# Mutations at the interface of a nanobody and a DUF5329 protein

The target, a DUF5329 domain-containing protein from Alcaligenaceae: MTLKTCMACAITGLSFVTTAVLAQSAPSQAQGAFAKEAYEIARNMNGLADYCQRKGYIQPGSVEDARKLLPMVESMSPDKSGGDAAEAYGIKGYVLDGTRPPVQLAESELSESEWCQQAAEGWRHWAAQLAR

The starting binder, a nanobody (VHH): QVQLQESGGGLVQAGGSLRLSCTTSGLFFILIRISWFRQAPGEEREFVGAINWLRGRADYADSVKGRFTISRDNAKNTFYLQMNSLKTEDTAVYYCAAASPRGSDTAEDYLYWGQGTQVTVSS

The predicted pose of the binder on its target:
Amino acid sequence: MTLKTCMACAITGLSFVTTAVLAQSAPSQAQGAFAKEAYEIARNMNGLADYCQRKGYIQPGSVEDARKLLPMVESMSPDKSGGDAAEAYGIKGYVLDGTRPPVQLAESELSESEWCQQAAEGWRHWAAQLAR
Amino acid sequence: QVQLQESGGGLVQAGGSLRLSCTTSGLFFILIRISWFRQAPGEEREFVGAINWLRGRADYADSVKGRFTISRDNAKNTFYLQMNSLKTEDTAVYYCAAASPRGSDTAEDYLYWGQGTQVTVSS
Repeated sequence: MTLKTCMACAITGLSFVTTAVLAQSAPSQAQGAFAKEAYEIARNMNGLADYCQRKGYIQPGSVEDARKLLPMVESMSPDKSGGDAAEAYGIKGYVLDGTRPPVQLAESELSESEWCQQAAEGWRHWAAQLAR
Repeated sequence: QVQLQESGGGLVQAGGSLRLSCTTSGLFFILIRISWFRQAPGEEREFVGAINWLRGRADYADSVKGRFTISRDNAKNTFYLQMNSLKTEDTAVYYCAAASPRGSDTAEDYLYWGQGTQVTVSS
């Protein structure tokens, strides 16, 4: 009886399927939503820079720092809707931080002067990194 | 581009403390929600806590409340995770991640991630 078929085909060393899990990048829709929110926040910060300067809390150079940051975020978001409203909120001293409704600086944990000065430090730091 | 880099991991005895740093570069001012996640071997990423840089207020997972504190230094583009009263179950790779203000406690809301830093808590 010669039915000793090729049953000795041992399957070896196959358990390491490096699954393509790492092939999936974040969805473009999620990146688009993030970019649009970042754009609205950058517009809000430009309005807040104007608010802070008008109140006398920061120097004109700090406003320019905030303005230097906008083009970078602006290029990331093809959808510019909501930008004018976000900036208008900032001009009135409202922070778009994800809360609803937007929060006035006067209601923040810091005084308006302290908030404006800390924000200006951040804008200066980021603007300096763009220049490198 | 936006980059996040964790540092400060290491080996520490149970009951000890460790401070992690997350240094950002690029678009720091658009990174308005920074979260810490951790992942132990064979487990899914677990939310640890988050902070919104505009307000500085932090939220924490129940498992770390009272032991971990998140803070920031805007001038250094850096966020910190202060870990106190460490337990062996805190052993994990710790990641910082960034999302918009509408980001939640789920990893899927986060588009930018650091490479992670190992924390090992020995008994």

The site is a largely hydrophobic helical surface that includes target F34, I41, M45, L69, M76 and W126, bordered by the acidic E37 and a loop carrying D97. At the start, the binder's CDR1 covers much of this surface, CDR2 reaches target M45 and D97, and CDR3 lies along target F34 and E37. Residues are numbered sequentially along each chain, without an antibody numbering scheme.

All structures and outcomes here are computed, not measured. Each round mutates the template, meaning the best design so far, and is compared with it.

## CDR1 and the helical surface

Round 1 introduces F28P+G56R and is predicted to strengthen binding. In CDR1, proline keeps the phenylalanine's contact with target W126 and adds M72. In CDR2, where glycine has no stable partner, arginine lies against target L110 and hydrogen-bonds to Q118. Other contacts shift too: binder L31 meets target A42 and M45, while binder F29 leaves target L69 and V73. Either a reshaped CDR1 or the longer reach of CDR2 could account for the gain, and both mutations enter the template.

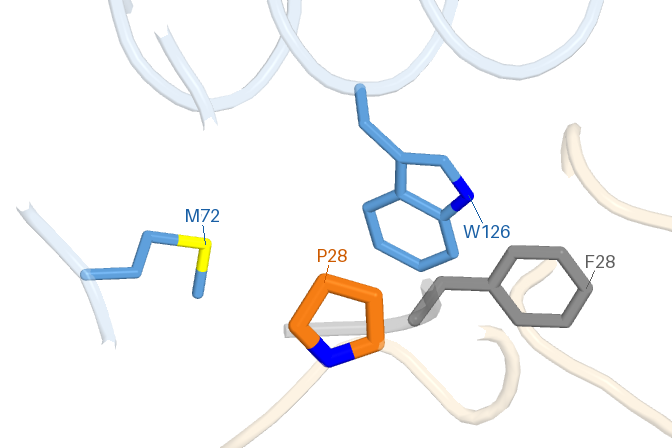
F28P beside target M72 and W126, with the old side chain in gray, the new one in orange and target residues in blue. Each close-up shows one of several predicted models, with close polar atoms joined by dashes; the discussion ignores those that don't recur across predictions.

Round 2 tests I30M alone, which is also predicted to strengthen binding. In the current template, this CDR1 isoleucine only grazes target I41, L69 and W126. Methionine settles among target M45, L69, G122, W123 and W126, suggesting that a longer, flexible side chain fills this hydrophobic recess better than a β-branched one. I30M is carried forward.

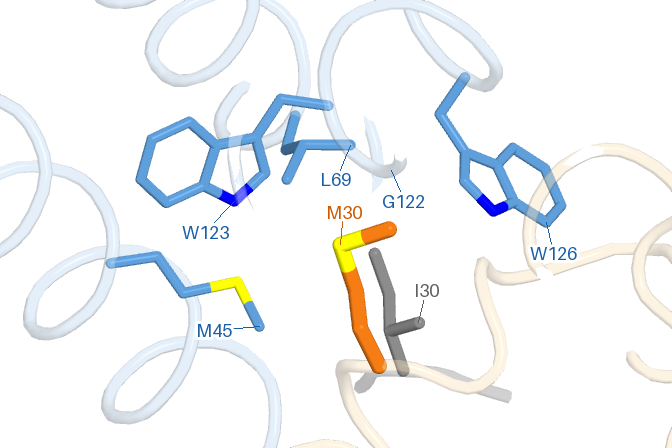
I30M with target M45, L69, G122, W123 and W126.

## CDR2, CDR3 and the acidic border

In round 3, R102S in CDR3 leaves predicted binding about the same. The arginine's salt bridge to target E37 gives way to backbone and side-chain hydrogen bonds with the same residue, and a positive charge near target R100 disappears. These effects may offset one another. The template stays as it is.

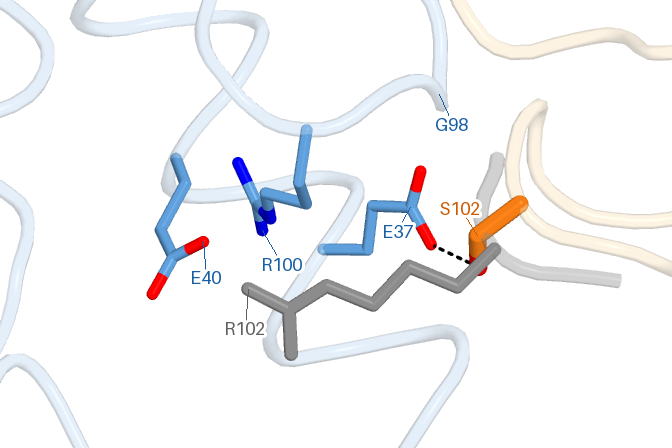
R102S with target E37, E40, G98 and R100.

Round 4 combines N52R+R57S+P101L, a set predicted to strengthen binding. In CDR2, R52 preserves the asparagine's hydrogen bond to the backbone of target D97 and also rests against D97 and T99. Binder S57 replaces a salt bridge to target E109 with a hydrogen bond. In CDR3, L101 retains target I41 and extends to D97. Fuller coverage of the target's D97 loop is a plausible cause, although no mutation can be credited separately. All three are kept.

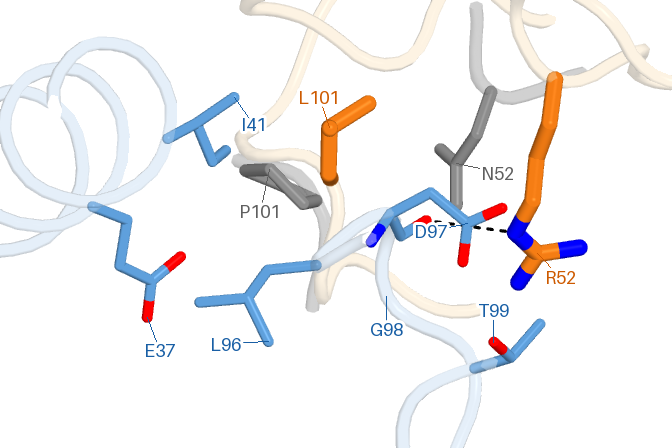
P101L and N52R with target E37, I41 and L96 through T99.

Round 5, P28V+R102M, is predicted to weaken binding sharply. Valine in CDR1 loses the proline's contact with target W126, and the neighbouring binder L27 loses target M72. Methionine in CDR3 only brushes target E37, whereas the template's arginine forms salt bridges with E37 and E40. Unlike serine, it has no hydroxyl to offer in exchange. Both losses may contribute, and the pair is discarded.

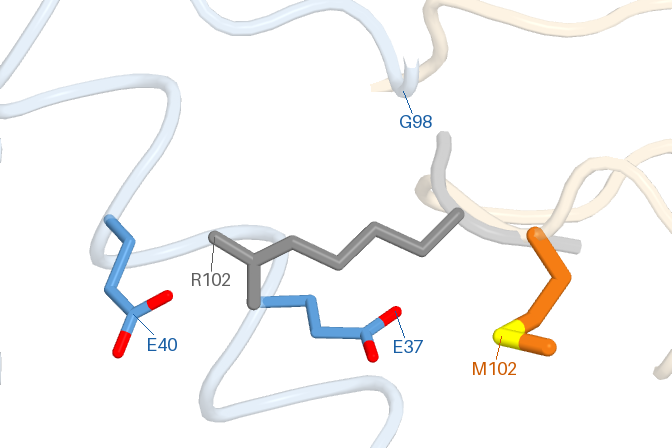
R102M with target E37, E40 and G98.

Round 6 makes P28G+L54E+R56P, and this too is predicted to weaken binding greatly. Glycine retains little contact with target W126. Binder position 54 leaves target W115, Q118 and A119 for V95 and D97, bringing two negative charges together. Binder P56 still touches target E109 and L110 but lacks the arginine's hydrogen bonds to E109 and salt bridge to E114. A looser CDR1, charge repulsion and lost polar bonds are all possible causes. The template is unchanged.

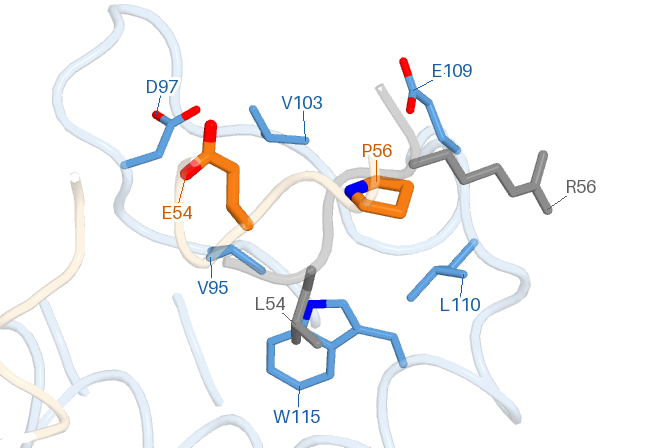
L54E and R56P, with the old binder laid onto the new pose, near target V95, D97, E109, L110 and W115.

In round 7, L54G+R102S is predicted to strengthen binding. Glycine gives up most of the leucine's contact with target W115, Q118 and A119, but the adjacent binder W53 gains target Q118, and binder M30 regains target M45. Binder S102 again trades salt bridging for hydrogen bonds to target E37, and now touches G98. Because R102S alone is neutral on an earlier template, the glycine may help by letting CDR2 settle differently, though the benefit could depend on the combination. Both mutations join the template.

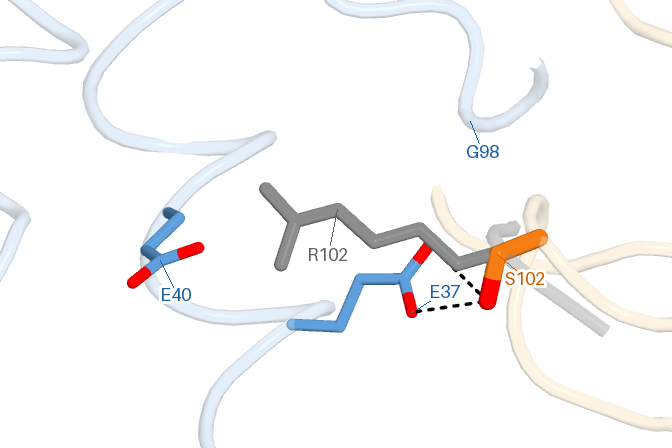
R102S with target E37, E40 and G98.

## CDR3 and the edge of the interface

Round 8 tries S104G, with no appreciable effect on predicted binding. Neither serine nor glycine at this CDR3 position makes lasting contact with the target. New contacts elsewhere, including hydrogen bonds from binder S57 to target E109, bring no net gain, and the mutation is not kept.

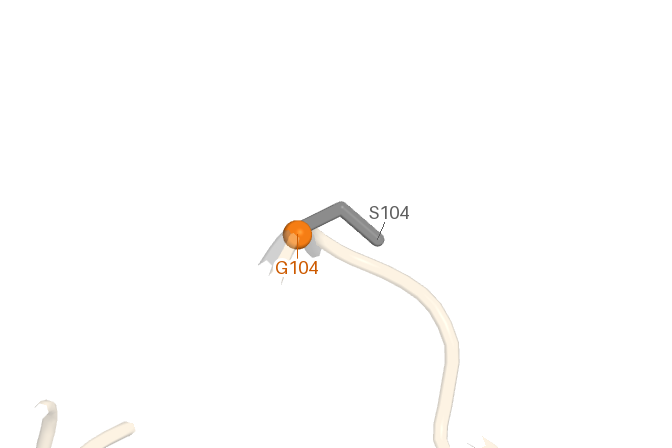
S104G, with no target residue close enough to be drawn.

Round 9 is the reversion L101P, and predicted binding is essentially unchanged. Leucine touches target I41 and D97, while proline touches I41 and E37. Either nonpolar residue appears able to cover I41, so the leucine from round 4 is not essential in this background. The template retains L101.

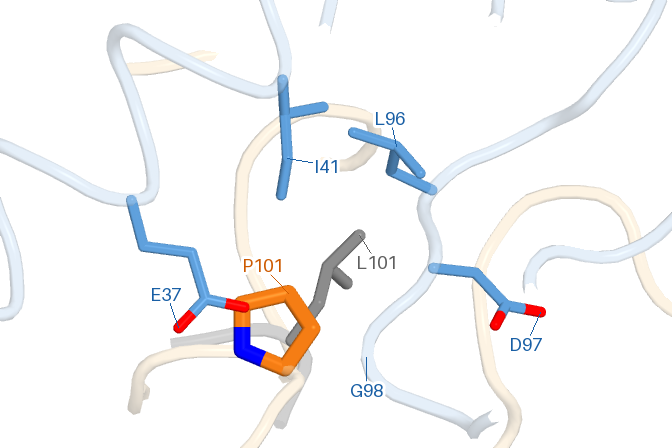
L101P with target E37, I41, L96, D97 and G98.

In round 10, S104G+T106R is predicted neither to strengthen nor to weaken binding. Both CDR3 positions lack a stable target partner before and after mutation, so the added positive charge apparently finds no acidic residue to pair with. The variant is set aside.

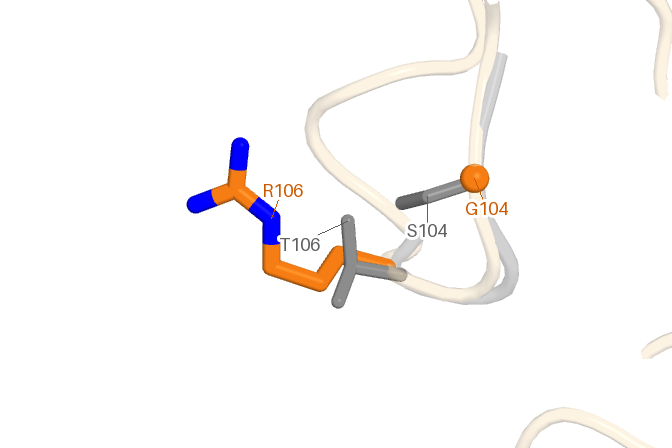
S104G and T106R, with no target residue near enough to show.

## CDR1 and CDR3 around target F34

Round 11 introduces I32Y+T106R and is predicted to strengthen binding. Tyrosine in CDR1 lies against target F34, as isoleucine does, and binder R106 still has no stable partner. Elsewhere, binder R52 recovers a hydrogen bond to the target D97 backbone that is lost in round 7. The neutral result of round 10 points toward the tyrosine, perhaps through aromatic packing, but I32Y is not tested alone and the contacts do not settle the cause. Both mutations are carried forward.

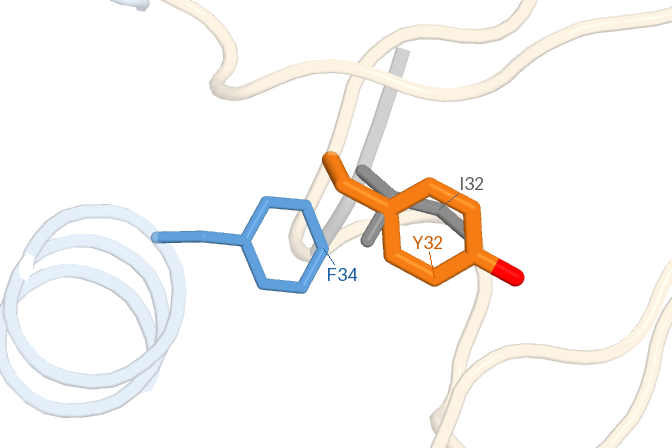
I32Y beside target F34.

Round 12 places P28F+M30F in CDR1, which is predicted to weaken binding. Binder F28 keeps target W126 and exchanges L69 for M72 and L130. Binder F30 meets target I41, M45, L69 and W126 but loses the methionine's contacts with G122 and W123. Binder V2 and L27 also part from target F34. The two rigid rings may displace the loop even as they find hydrophobic partners of their own. Neither is adopted.

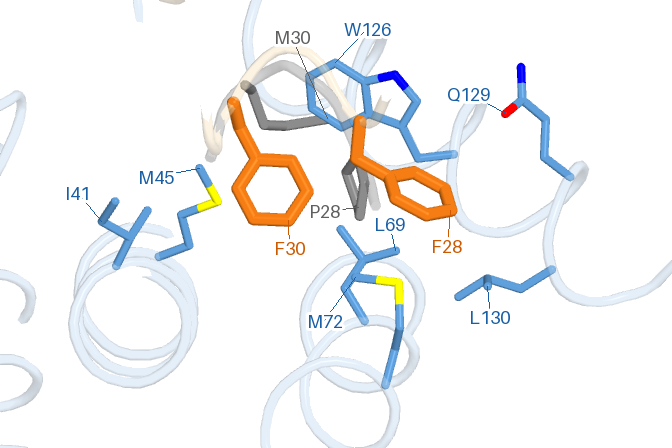
M30F and P28F with target I41, M45, L69, M72, W126 and L130.

In round 13, Y32F+S100N+S102R is predicted to weaken binding substantially. Phenylalanine preserves the tyrosine's contact with target F34, and binder N100 sits against target E37, which the serine only skims. Binder R102 replaces hydrogen bonds to E37 with a salt bridge but comes close to the like charge of target R100. Since arginine and serine perform similarly in round 3, that repulsion alone is an unlikely explanation; crowding around E37 or loss of the tyrosine hydroxyl may contribute. The template stands.

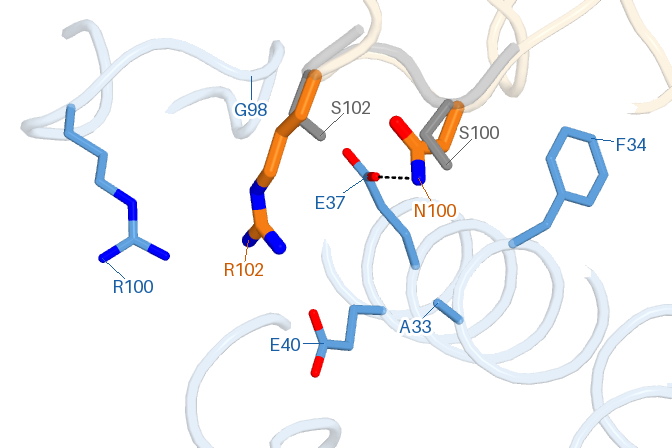
S102R and S100N with target A33, F34, E37, E40, G98 and R100.

Round 14 tests L27F+L111F, a pair predicted to weaken binding. In CDR1, F27 adds target A38 and V73 to the leucine's contacts with F34, M72 and M76. In CDR3, F111 keeps target A30 but loses Q31 and F34. The binder's framework residues A75 and N77 also lose target H125 and Q129, which suggests that the extra bulk alters how the nanobody sits. Both leucines stay.

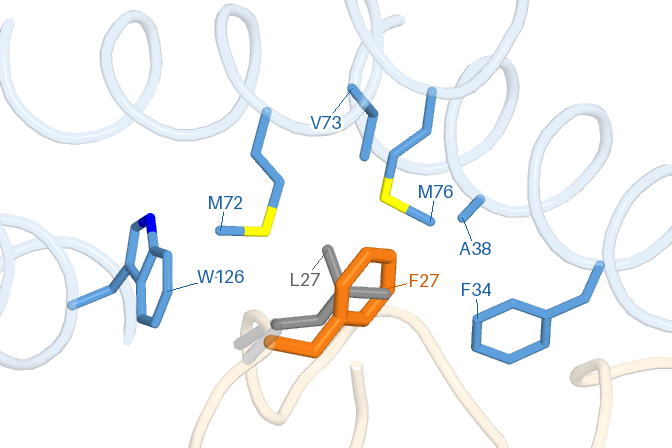
L27F with target F34, A38, M72, V73, M76 and W126.

With L111I+Y112M in CDR3, round 15 is likewise predicted to weaken binding. Isoleucine holds target Q31 and F34 but no longer reaches A30, and methionine loses the tyrosine's contact with F34 without finding another partner. Thinner coverage of this end of the target helix is the likely reason, and the mutations are dropped.

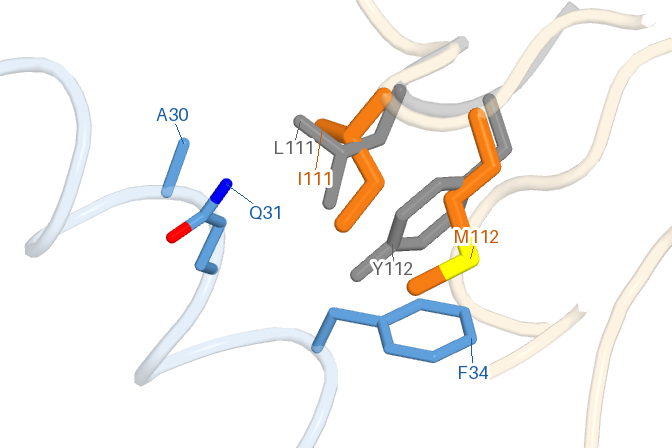
L111I and Y112M with target A30, Q31 and F34.

Round 16 applies L101W+S102K+Y112W to CDR3 and is predicted to weaken binding. Binder W101 keeps target I41 and D97, spreads onto L96 and G98, and hydrogen-bonds to E40. Binder K102 swaps the serine's hydrogen bonds for a salt bridge to target E37, and binder W112 adds target Q31 to F34. These broader contacts do not explain the result, although binder P28 loses target L69 and binder W53 loses target Q118, hinting at a shifted fit. The template is retained.

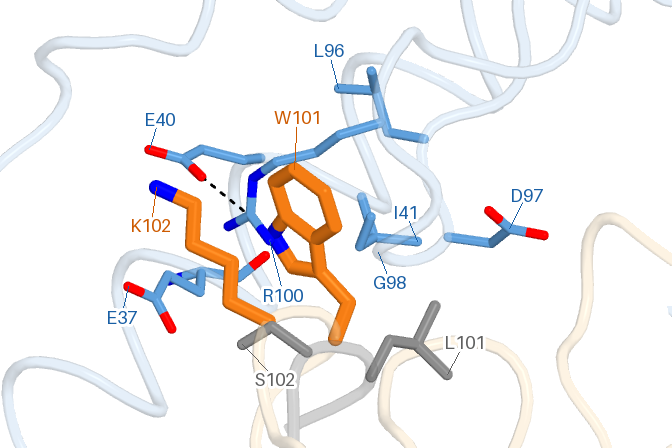
L101W and S102K with target E37, E40, I41, L96, D97, G98 and R100.

## The interface as a whole

The best design is the template from round 11. Its mutations, F28P+I30M+I32Y+N52R+L54G+G56R+R57S+P101L+R102S+T106R, are together predicted to strengthen binding greatly over the start, and its interface is modelled with confidence.

Final sequence: QVQLQESGGGLVQAGGSLRLSCTTSGLPFMLYRISWFRQAPGEEREFVGAIRWGRRSADYADSVKGRFTISRDNAKNTFYLQMNSLKTEDTAVYYCAAASLSGSDRAEDYLYWGQGTQVTVSS

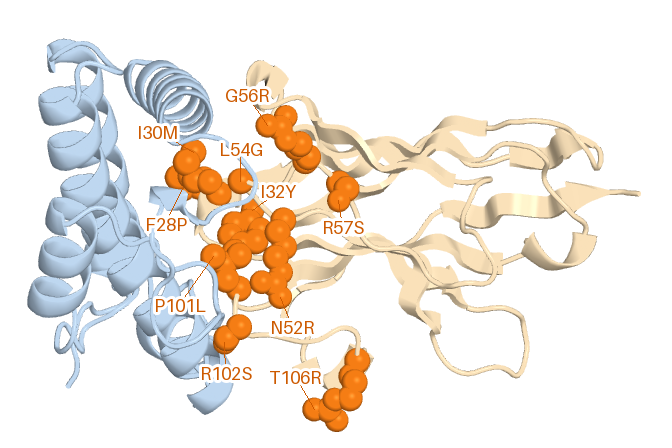
The whole final complex, with the target in pale blue, the binder in pale orange and side chains that differ from the start as orange spheres.

On the helical surface, the predictions favor a hydrophobic CDR1 of moderate bulk. Binder L27 lies by target M72 and M76, P28 against target W126, and L31 on target I41 and A42. The clearest single preference is for flexible methionine at binder position 30, reaching target M45, G122 and W123. Around target F34, the favored arrangement combines the binder's aliphatic V2, L27 and L111 with its aromatic Y32 and Y112.

Along the acidic border, the best model pairs binder R52 and R55 with target D97, and binder R56 with target E109 and E114. Glycine at binder position 54 accompanies W53 resting on target Q118 and A119. In CDR3, either leucine or proline at 101 covers target I41, and a small hydrogen-bonding serine at 102 suffices for target E37.

The predictions disfavor combinations that put phenylalanines at binder positions 28 and 30 or 27 and 111, replace P28 with valine or glycine, bring an acid toward target D97, enlarge the CDR3 residues facing target E37, or uncover target F34. Several of these variants gain new partners yet fare worse, so a larger side chain is best judged by what happens across the whole interface.